# Mutating a nanobody against ribosomal protein uL10

The target was bacterial uL10, a protein of the large ribosomal subunit, and the binder was a nanobody of 116 residues.

Target sequence: MANPKNTASLEELKARFEQAQSTLLTEYRGLSVAETTELRRALGSDVTYSVAKNTMIKLAAREAGIELDESLLTGPTAIAFVNGEAVDAAKAMKDFGKDHKNFVIKGGYMDGATIDAAQVEAIAELDNRETTLAKLAGAMQGSLAKAAGLFNAPASQVARLAAALQEKKEQ

Starting nanobody: QVQLVESGGGLVRTGGSLRLSCAASGSSLRIYVAKWYRQAPGLQREWIATINPYGKVVYASSVEGRFTGSRENEETVYLYLNNLEPEDTAVYYCEVRDSPTRQSYWGQGTQVTVSS

Structure prediction before any mutation:
């Protein structure tokens, strides 16, 4: 029969961490039910957005094989479990944050590694051409954080990447 | 029909070692996440290790340094039990989450008995 409320919530979080392709963590303060509903609609059906205590998030993540940076687990935390395109989820969160100062992106977990808020912002800025280029370079979703970093890097790094990709295509 | 089979249990002396395996049998199950648990008589089931899809293994503090998990492929994972103590006597279970559907499956367990 039904688990105690805390046990059911922990098991639900474990399952979500084990299922999601990536997660994005946010600080969640003072958002109304209407604002939260708006956010969930903007994130779409491929994202499950959950509020949980930091101690439960840490426990659920660890049992799912994820060691989150402690810096992500300060203050009131909500988690977006992304089963679709991380770029789309990051864009939705960035856009939502423009109109809601109490909503702050803290970071996330992608491709087996913790990413910080700056990396999430960079992922949100990728366009279709940059995303396609990263995929053509043999990158999986695990390369989005690196690709976003490269596209915000000095021009010399971008030039070297472009040259390498062009060389592969000519083969 | 999907079945998970744990194996490799048995009787071993204190300080001994065993290798447990958890394998899909007669199925196309592909392991996304694998978790190892154990349950001693009269006690609650204890989580001991998780092997994530990226190859990282996270351990409970009770076994860290003595047990090692690994993934052979998408159908088989292992748990190496080293420096076994009588307190490690338990039925060991694996739980796996299937890659395409993320559904959870459990094995029937394998008995590990550590004698002095």
């Amino acid at each position: 029969m039904a688990n105690p409320k805390n046990t059911a919530s922990l098991e639900e979080l474990k399952a979500r961490f084990e299922q999601a392709q990536s997660t994005l963590l946010t600080e969640y303060r003072g958002l109304s039910v209407a604002e939260t509903t708006e956010l969930r609609r903007a994130l779409g059906s491929d994202v499950t957005y959950s509020v949980a205590k930091n101690t439960m998030i840490k426990l659920a993540a660890r049992e799912a094989g994820i060691e989150l940076d402690e810096s992500l687990l300060t203050g009131p935390t909500a988690i977006a479990f992304v089963n679709g395109e991380a770029v789309d989820a990051a864009k939705a969160m960035k856009d939502f944050g423009k109109d809601h100062k109490n909503f702050v992106i803290k970071g996330g977990y992608m491709d087996g590694a913790t990413i910080d808020a700056a990396q999430v912002e960079a992922i949100a800025e990728l366009d279709n051409r940059e995303t396609t280029l990263a995929k053509l370079a043999g990158a999986m979703q695990g390369s989005l954080a690196k690709a976003a970093g490269l596209f915000n890097a000095p021009a010399s790094q971008v030039a070297r990447l472009a040259a390498a990709l062009q060389e592969k295509k000519e083969q | 029909q999907v079945q998970l089979v744990e194996s490799g249990g048995g009787l071993v002396r204190t300080g001994g070692s065993l290798r447990l395996s958890c394998a899909a049998s007669g199925s196309s199950l592909r392991i996304y996440v694998a978790k190892w648990y154990r349950q001693a008589p009269g006690l609650q089931r204890e989580w001991i290790a998780t092997i994530n899809p990226y190859g990282k293994v996270v351990y409970a503090s009770s076994v860290e340094g003595r047990f090692t998990g690994s993934r052979e492929n998408e159908e088989t994972v292992y748990l190496y039990l080293n420096n076994l103590e009588p307190e490690d006597t338990a039925v060991y279970y694996c739980e796996v989450r299937d890659s395409p559907t993320r559904q959870s499956y459990w094995g029937q367990g394998t008995q590990v008995t550590v004698s002095s």

The site on the target comprised helical residues A15, E18, Q19 and R62 to A64, strand residues Q21 and Y109, and loop residues A20, G65 to E67, D111 and G112. Numbering runs sequentially along each chain and follows no antibody scheme.

All structures and binding outcomes here are computed predictions, with no affinity measurements behind them. Each candidate carried one mutation and was compared with the parent, the best design up to that point. The first parent was the starting nanobody, which could not be placed reliably on the target.

## 1. R to W at position 97

Changing R to W at position 97, in CDR3, gave a candidate predicted to bind more weakly. A flexible, positive side chain had become a bulky aromatic one. Neither version had a dependable pose, so contacts could not explain the decline. R97 stayed.

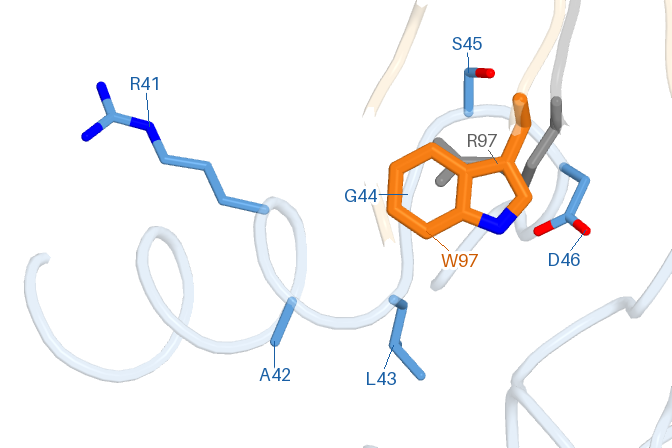
R to W at position 97 near target R41 to D46, with the old binder overlaid on the new pose, the old side chain gray, the new one orange and target residues blue. The close-ups each come from a single predicted structure, whose polar contacts are dashed; the discussion ignores those that don't recur across predictions.

## 2. P to E at position 100

With P to E at position 100, also in CDR3, the candidate was far superior by the score and became the parent. The nanobody now had a defined pose, yet E100 made no lasting contact with the target. The benefit may have been indirect: removing proline's ring could have freed the loop backbone, or the new charge could have favored a different loop shape.

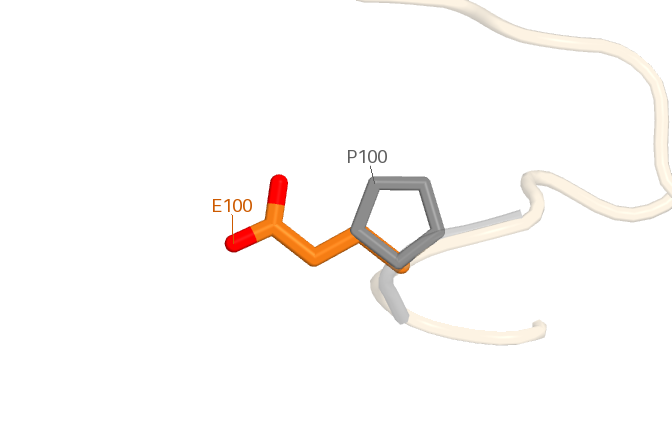
P to E at position 100, with the old binder overlaid on the new pose and no target residue near enough to draw.

## 3. K to R at position 56

The CDR2 mutation K to R at position 56 was predicted to bind much more weakly. K56 had rested against target E67, whereas the candidate had no reliable pose. Both side chains are positive, so arginine's broader tip may have fitted poorly beside this acidic loop residue.

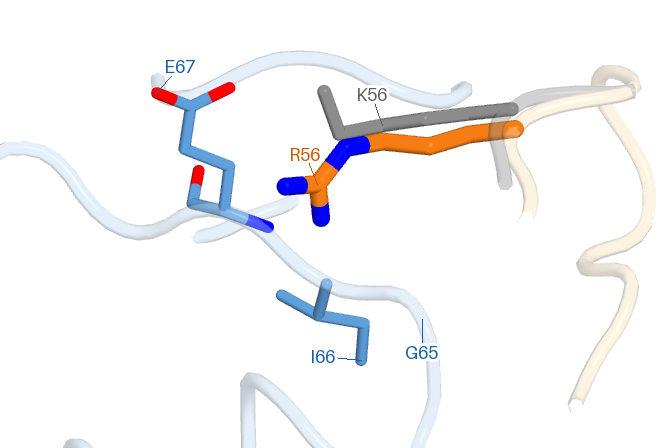
K to R at position 56, with target G65, I66 and E67.

## 4. Y to R at position 32

In CDR1, Y to R at position 32 proved far inferior by the score. Y32 had formed a hydrogen bond to the backbone of target A20, and with arginine the binding orientation became uncertain. Arginine can donate hydrogen bonds too, but it probably could not hold a donor where tyrosine's rigid ring did.

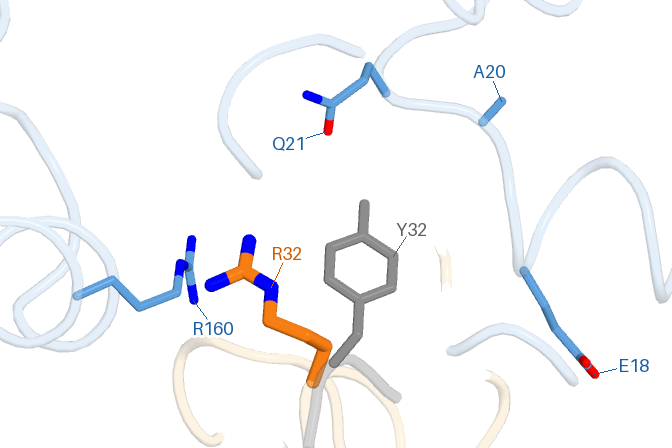
Y to R at position 32, overlaid on the parent's pose, with target E18, A20, Q21 and R160.

## 5. R to K at position 102

Predicted binding weakened sharply after R to K at position 102, in CDR3. R102 had lain against target Q19 and hydrogen-bonded to its backbone, but the lysine candidate could not be placed with confidence. Positive charge alone was apparently insufficient, perhaps because lysine lacks the reach and multiple donors of arginine's guanidinium group.

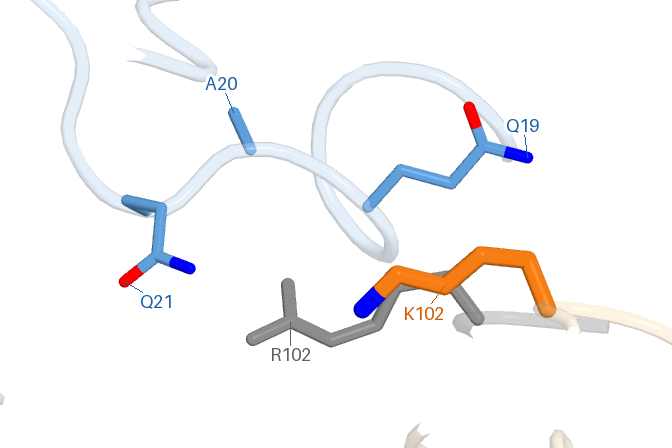
R to K at position 102, with target Q19, A20 and Q21.

## 6. P to Y at position 53

The candidate with P to Y at position 53, in CDR2, was much inferior by the score. Neither residue touched the target consistently, but two neighbors lost their packing: binder N52 against target G65, and binder K56 against target E67. Proline may therefore have held the loop in a shape that presented these residues to the target.

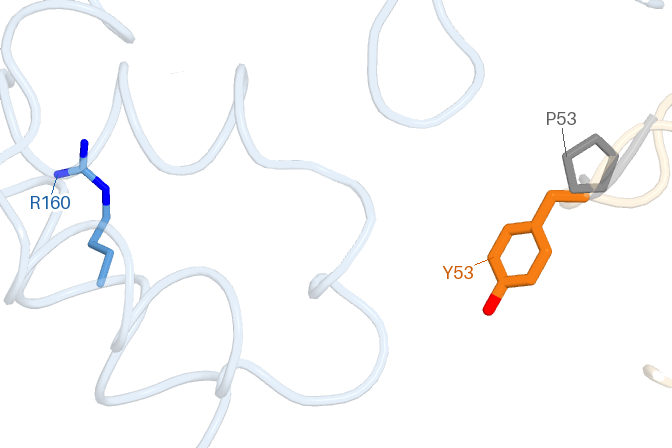
P to Y at position 53, with target R160.

## 7. V to H at position 58

Replacing V with H at position 58, in CDR2, gave much weaker predicted binding. V58 had nestled against target R62 and G65, and histidine left no dependable pose. Glycine has no side chain and allows a close approach, which plausibly suited compact, nonpolar valine better than a larger polar ring.

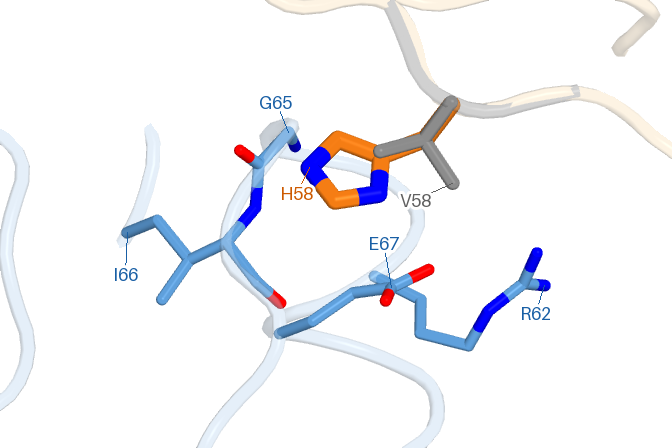
V to H at position 58, overlaid on the parent's pose, with target R62 and G65 to E67.

## 8. N to L at position 52

By the score, N to L at position 52, in CDR2, was far inferior. N52 had both packed against target G65 and hydrogen-bonded to its backbone, while the candidate lacked a settled pose. Leucine is similar in size but has no polar side-chain atoms, so the loss of that bond was a likely contributor.

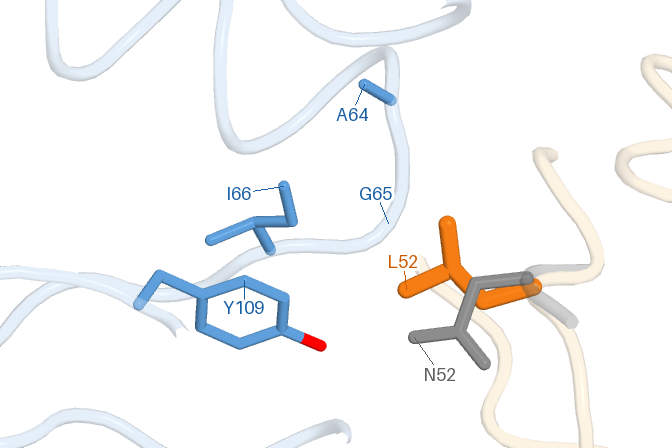
N to L at position 52, overlaid on the parent's pose, with target A64 to I66 and Y109.

## 9. Y to R at position 54

The nanobody was predicted to bind far more weakly with Y to R at position 54, in CDR2. Y54 had covered target D111 and G112, and the arginine version could not be positioned reliably. Although D111 is acidic, this loop seemed to favor a flat ring to lie against over an opposite charge.

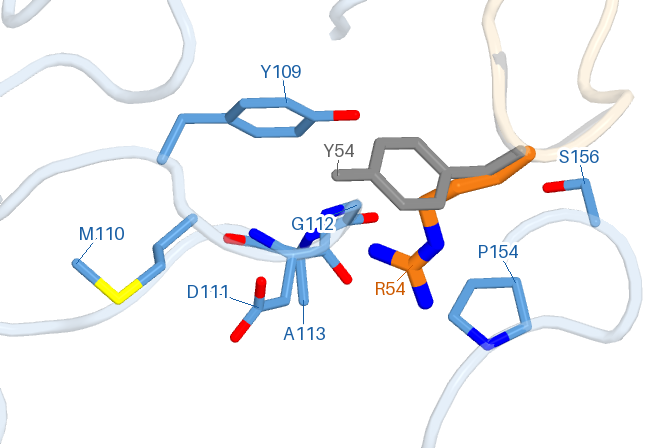
Y to R at position 54, overlaid on the parent's pose, with target residues including Y109, D111 and G112.

## 10. Y to F at position 32

Changing Y to F at position 32, in CDR1, left the candidate far inferior by the score. Phenylalanine kept the ring but lacked the hydroxyl available for bonding to the backbone of target A20, and the pose became uncertain. Together with the arginine result, this suggested that the position needed both the ring and its hydroxyl.

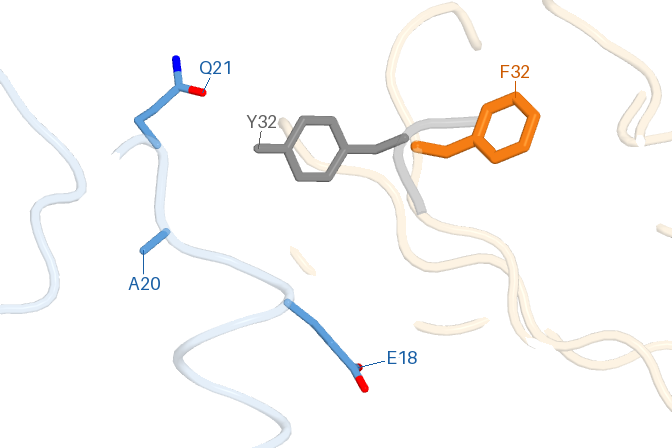
Y to F at position 32, overlaid on the parent's pose, with target E18, A20 and Q21.

## 11. V to L at position 33

The CDR1 mutation V to L at position 33 was predicted to bind more tightly and was carried forward with E100 in the new parent. V33 had only grazed target E18, whereas L33 packed against both E18 and A64. The extra carbon probably let it fill the space between these two helical residues, meeting the nonpolar stem of the glutamate and the methyl of the alanine.

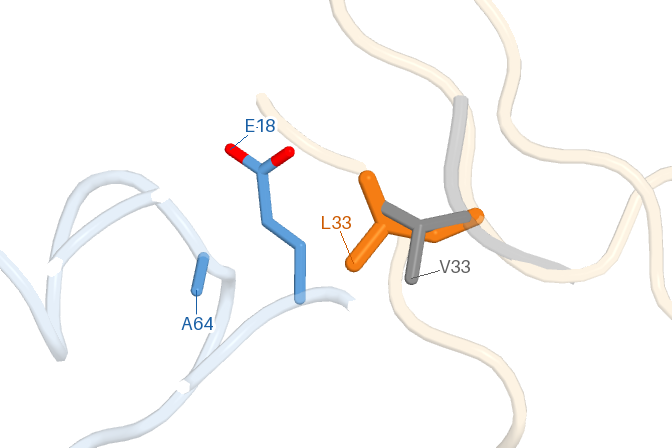
V to L at position 33, with target E18 and A64.

## 12. S to T at position 28

With S to T at position 28, in CDR1, predicted binding was essentially unchanged. Neither residue made a persistent contact, so the added methyl presumably had nothing on the target to engage. The parent kept S28.

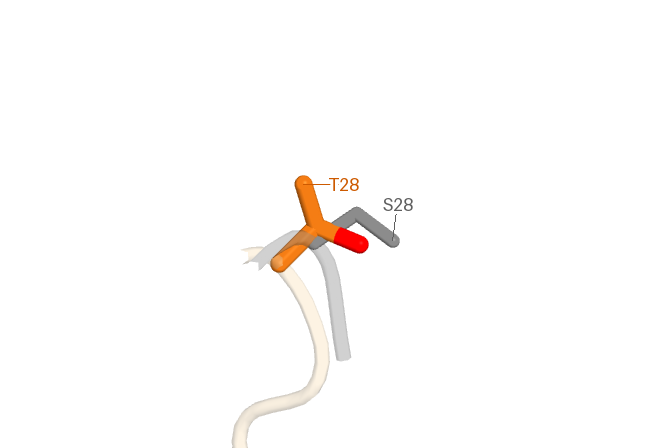
S to T at position 28, with no target residue near enough to draw.

## 13. Y to E at position 59

The candidate carrying Y to E at position 59, in CDR2, was inferior by the score. Both residues hydrogen-bonded to target R62 through their own backbone, so the contacts did not account for the difference. Tyrosine may have helped support the nanobody's local structure.

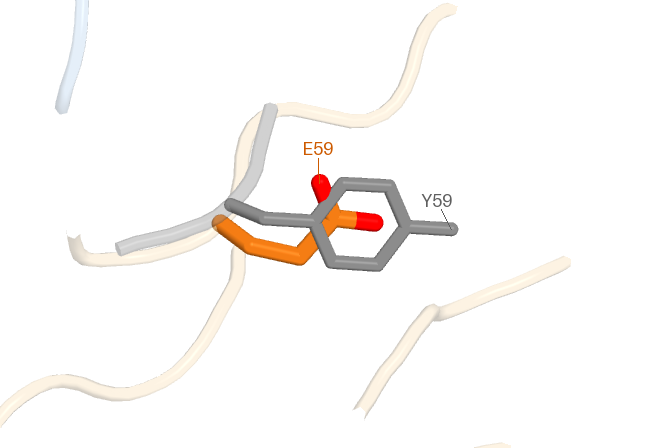
Y to E at position 59, with no target residue near enough to draw.

## 14. T to A at position 50

Shortening T to A at position 50, in CDR2, greatly weakened predicted binding. T50 had hydrogen-bonded to the backbone of target E63 and fitted against E63, A64 and G65, where a helix gives way to a loop. The candidate had no trustworthy pose. Alanine removed both a hydroxyl and some packing surface, and either loss could have mattered.

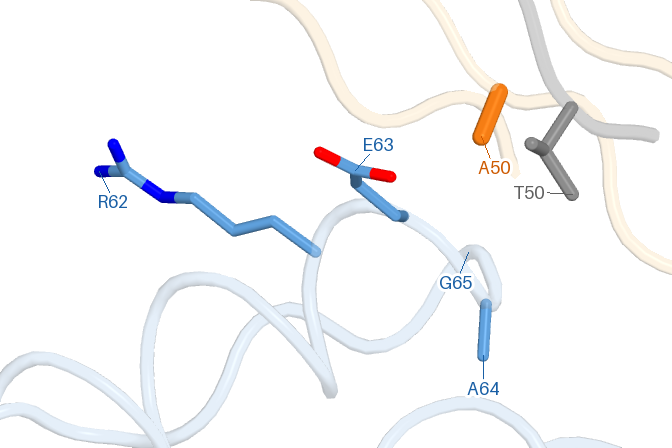
T to A at position 50, with target R62 to G65.

## 15. R to P at position 102

In CDR3, R to P at position 102 was predicted to bind more weakly. Proline only brushed target Q19, the hydrogen bond to its backbone was gone, and binder R97 also lost its packing against Q19. Both replacements at this position thus pointed to a preference for arginine, though the contacts did not explain why proline cost less than lysine.

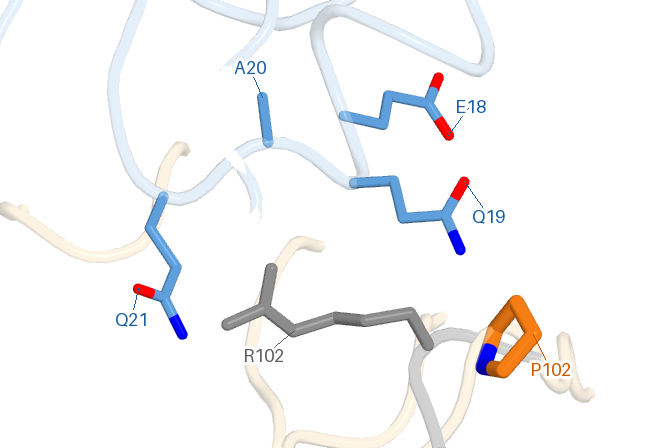
R to P at position 102, with target E18 to Q21.

## 16. N to H at position 52

The mutation N to H at position 52, in CDR2, was far inferior by the score. The asparagine's bond and packing with target G65 gave way to an uncertain pose. Unlike leucine, histidine can form side-chain hydrogen bonds, so polarity alone seemed inadequate without the size and geometry of the amide.

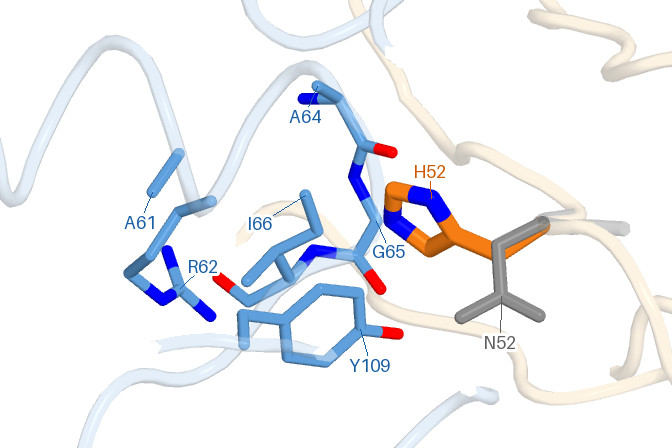
N to H at position 52, overlaid on the parent's pose, with target residues including A64 to I66 and Y109.

## 17. N to Y at position 52

Much weaker binding was predicted for N to Y at position 52. No dependable pose remained, and tyrosine's hydroxyl probably lay too far out to replace the amide's bond to target G65. The leucine, histidine and tyrosine results all fitted a need for a small polar group close to the target backbone.

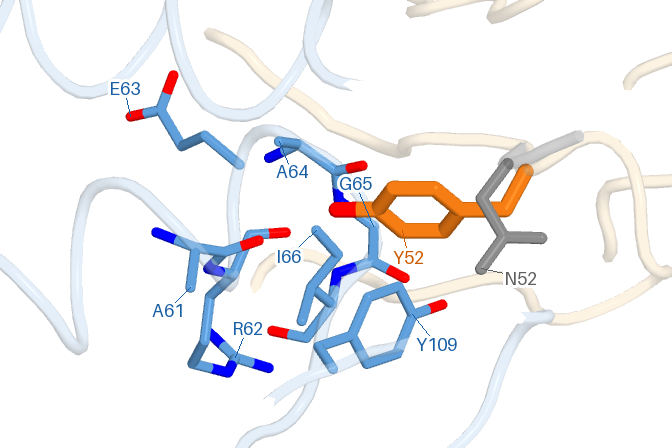
N to Y at position 52, overlaid on the parent's pose, with target A61 to I66 and Y109.

## 18. T to H at position 50

Changing T to H at position 50, in CDR2, produced a candidate far inferior by the score. Threonine's contacts with target E63 to G65 were replaced by no reliable arrangement. Since both smaller alanine and larger histidine fared badly, this spot appeared to need a compact side chain with a well-placed hydroxyl.

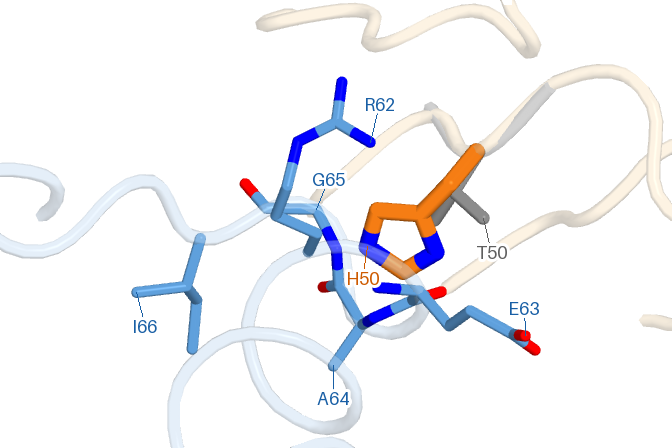
T to H at position 50, overlaid on the parent's pose, with target R62 to I66.

## What the predictions favor for this target

The best design combined P to E at position 100 with V to L at position 33. It was predicted to bind far more tightly than the starting nanobody, with moderate confidence in the modelled interface.

Final nanobody: QVQLVESGGGLVRTGGSLRLSCAASGSSLRIYLAKWYRQAPGLQREWIATINPYGKVVYASSVEGRFTGSRENEETVYLYLNNLEPEDTAVYYCEVRDSETRQSYWGQGTQVTVSS

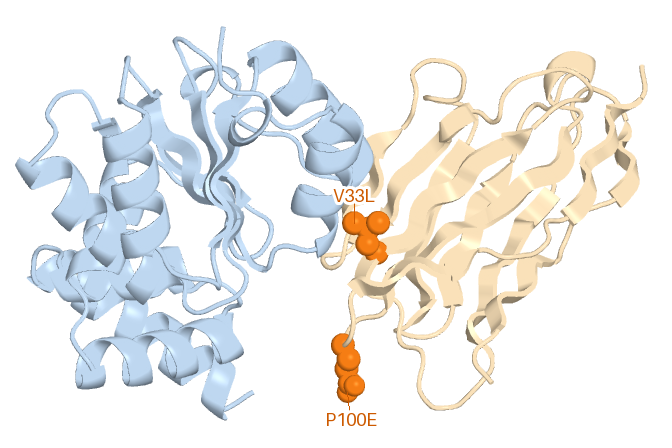
The final complex, with the target pale blue, the binder pale orange and the side chains that differ from the start shown as orange spheres.

CDR2 carried much of the interface. The predictions favored small polar side chains, binder T50 and N52, for bonding to the backbone of target E63 and G65. Around them they favored compact V58 against target R62 and G65, lysine at 56 against E67, and an aromatic Y54 over D111 and G112. Binder Y59 added a bond from its backbone to R62.

Positive binder residues met the target's acidic helices: K35 formed salt bridges with E18 and E63, and R97 formed one with E18 while also packing on Q19. Framework W47 lay against E63, though neither it nor K35 was varied. The predictions preferred leucine's nonpolar reach at 33, against E18 and A64, and arginine at 102 for the Q19 backbone. They also favored tyrosine at 32, although its earlier bond to A20 was not among the final design's contacts.

Away from direct contact, the predictions favored keeping proline at 53 and having glutamate in place of proline at 100. They argued against larger rings at 50, 52 and 58, against removing side-chain groups that bond to the target backbone, and against assuming that lysine and arginine, or tyrosine and phenylalanine, are interchangeable.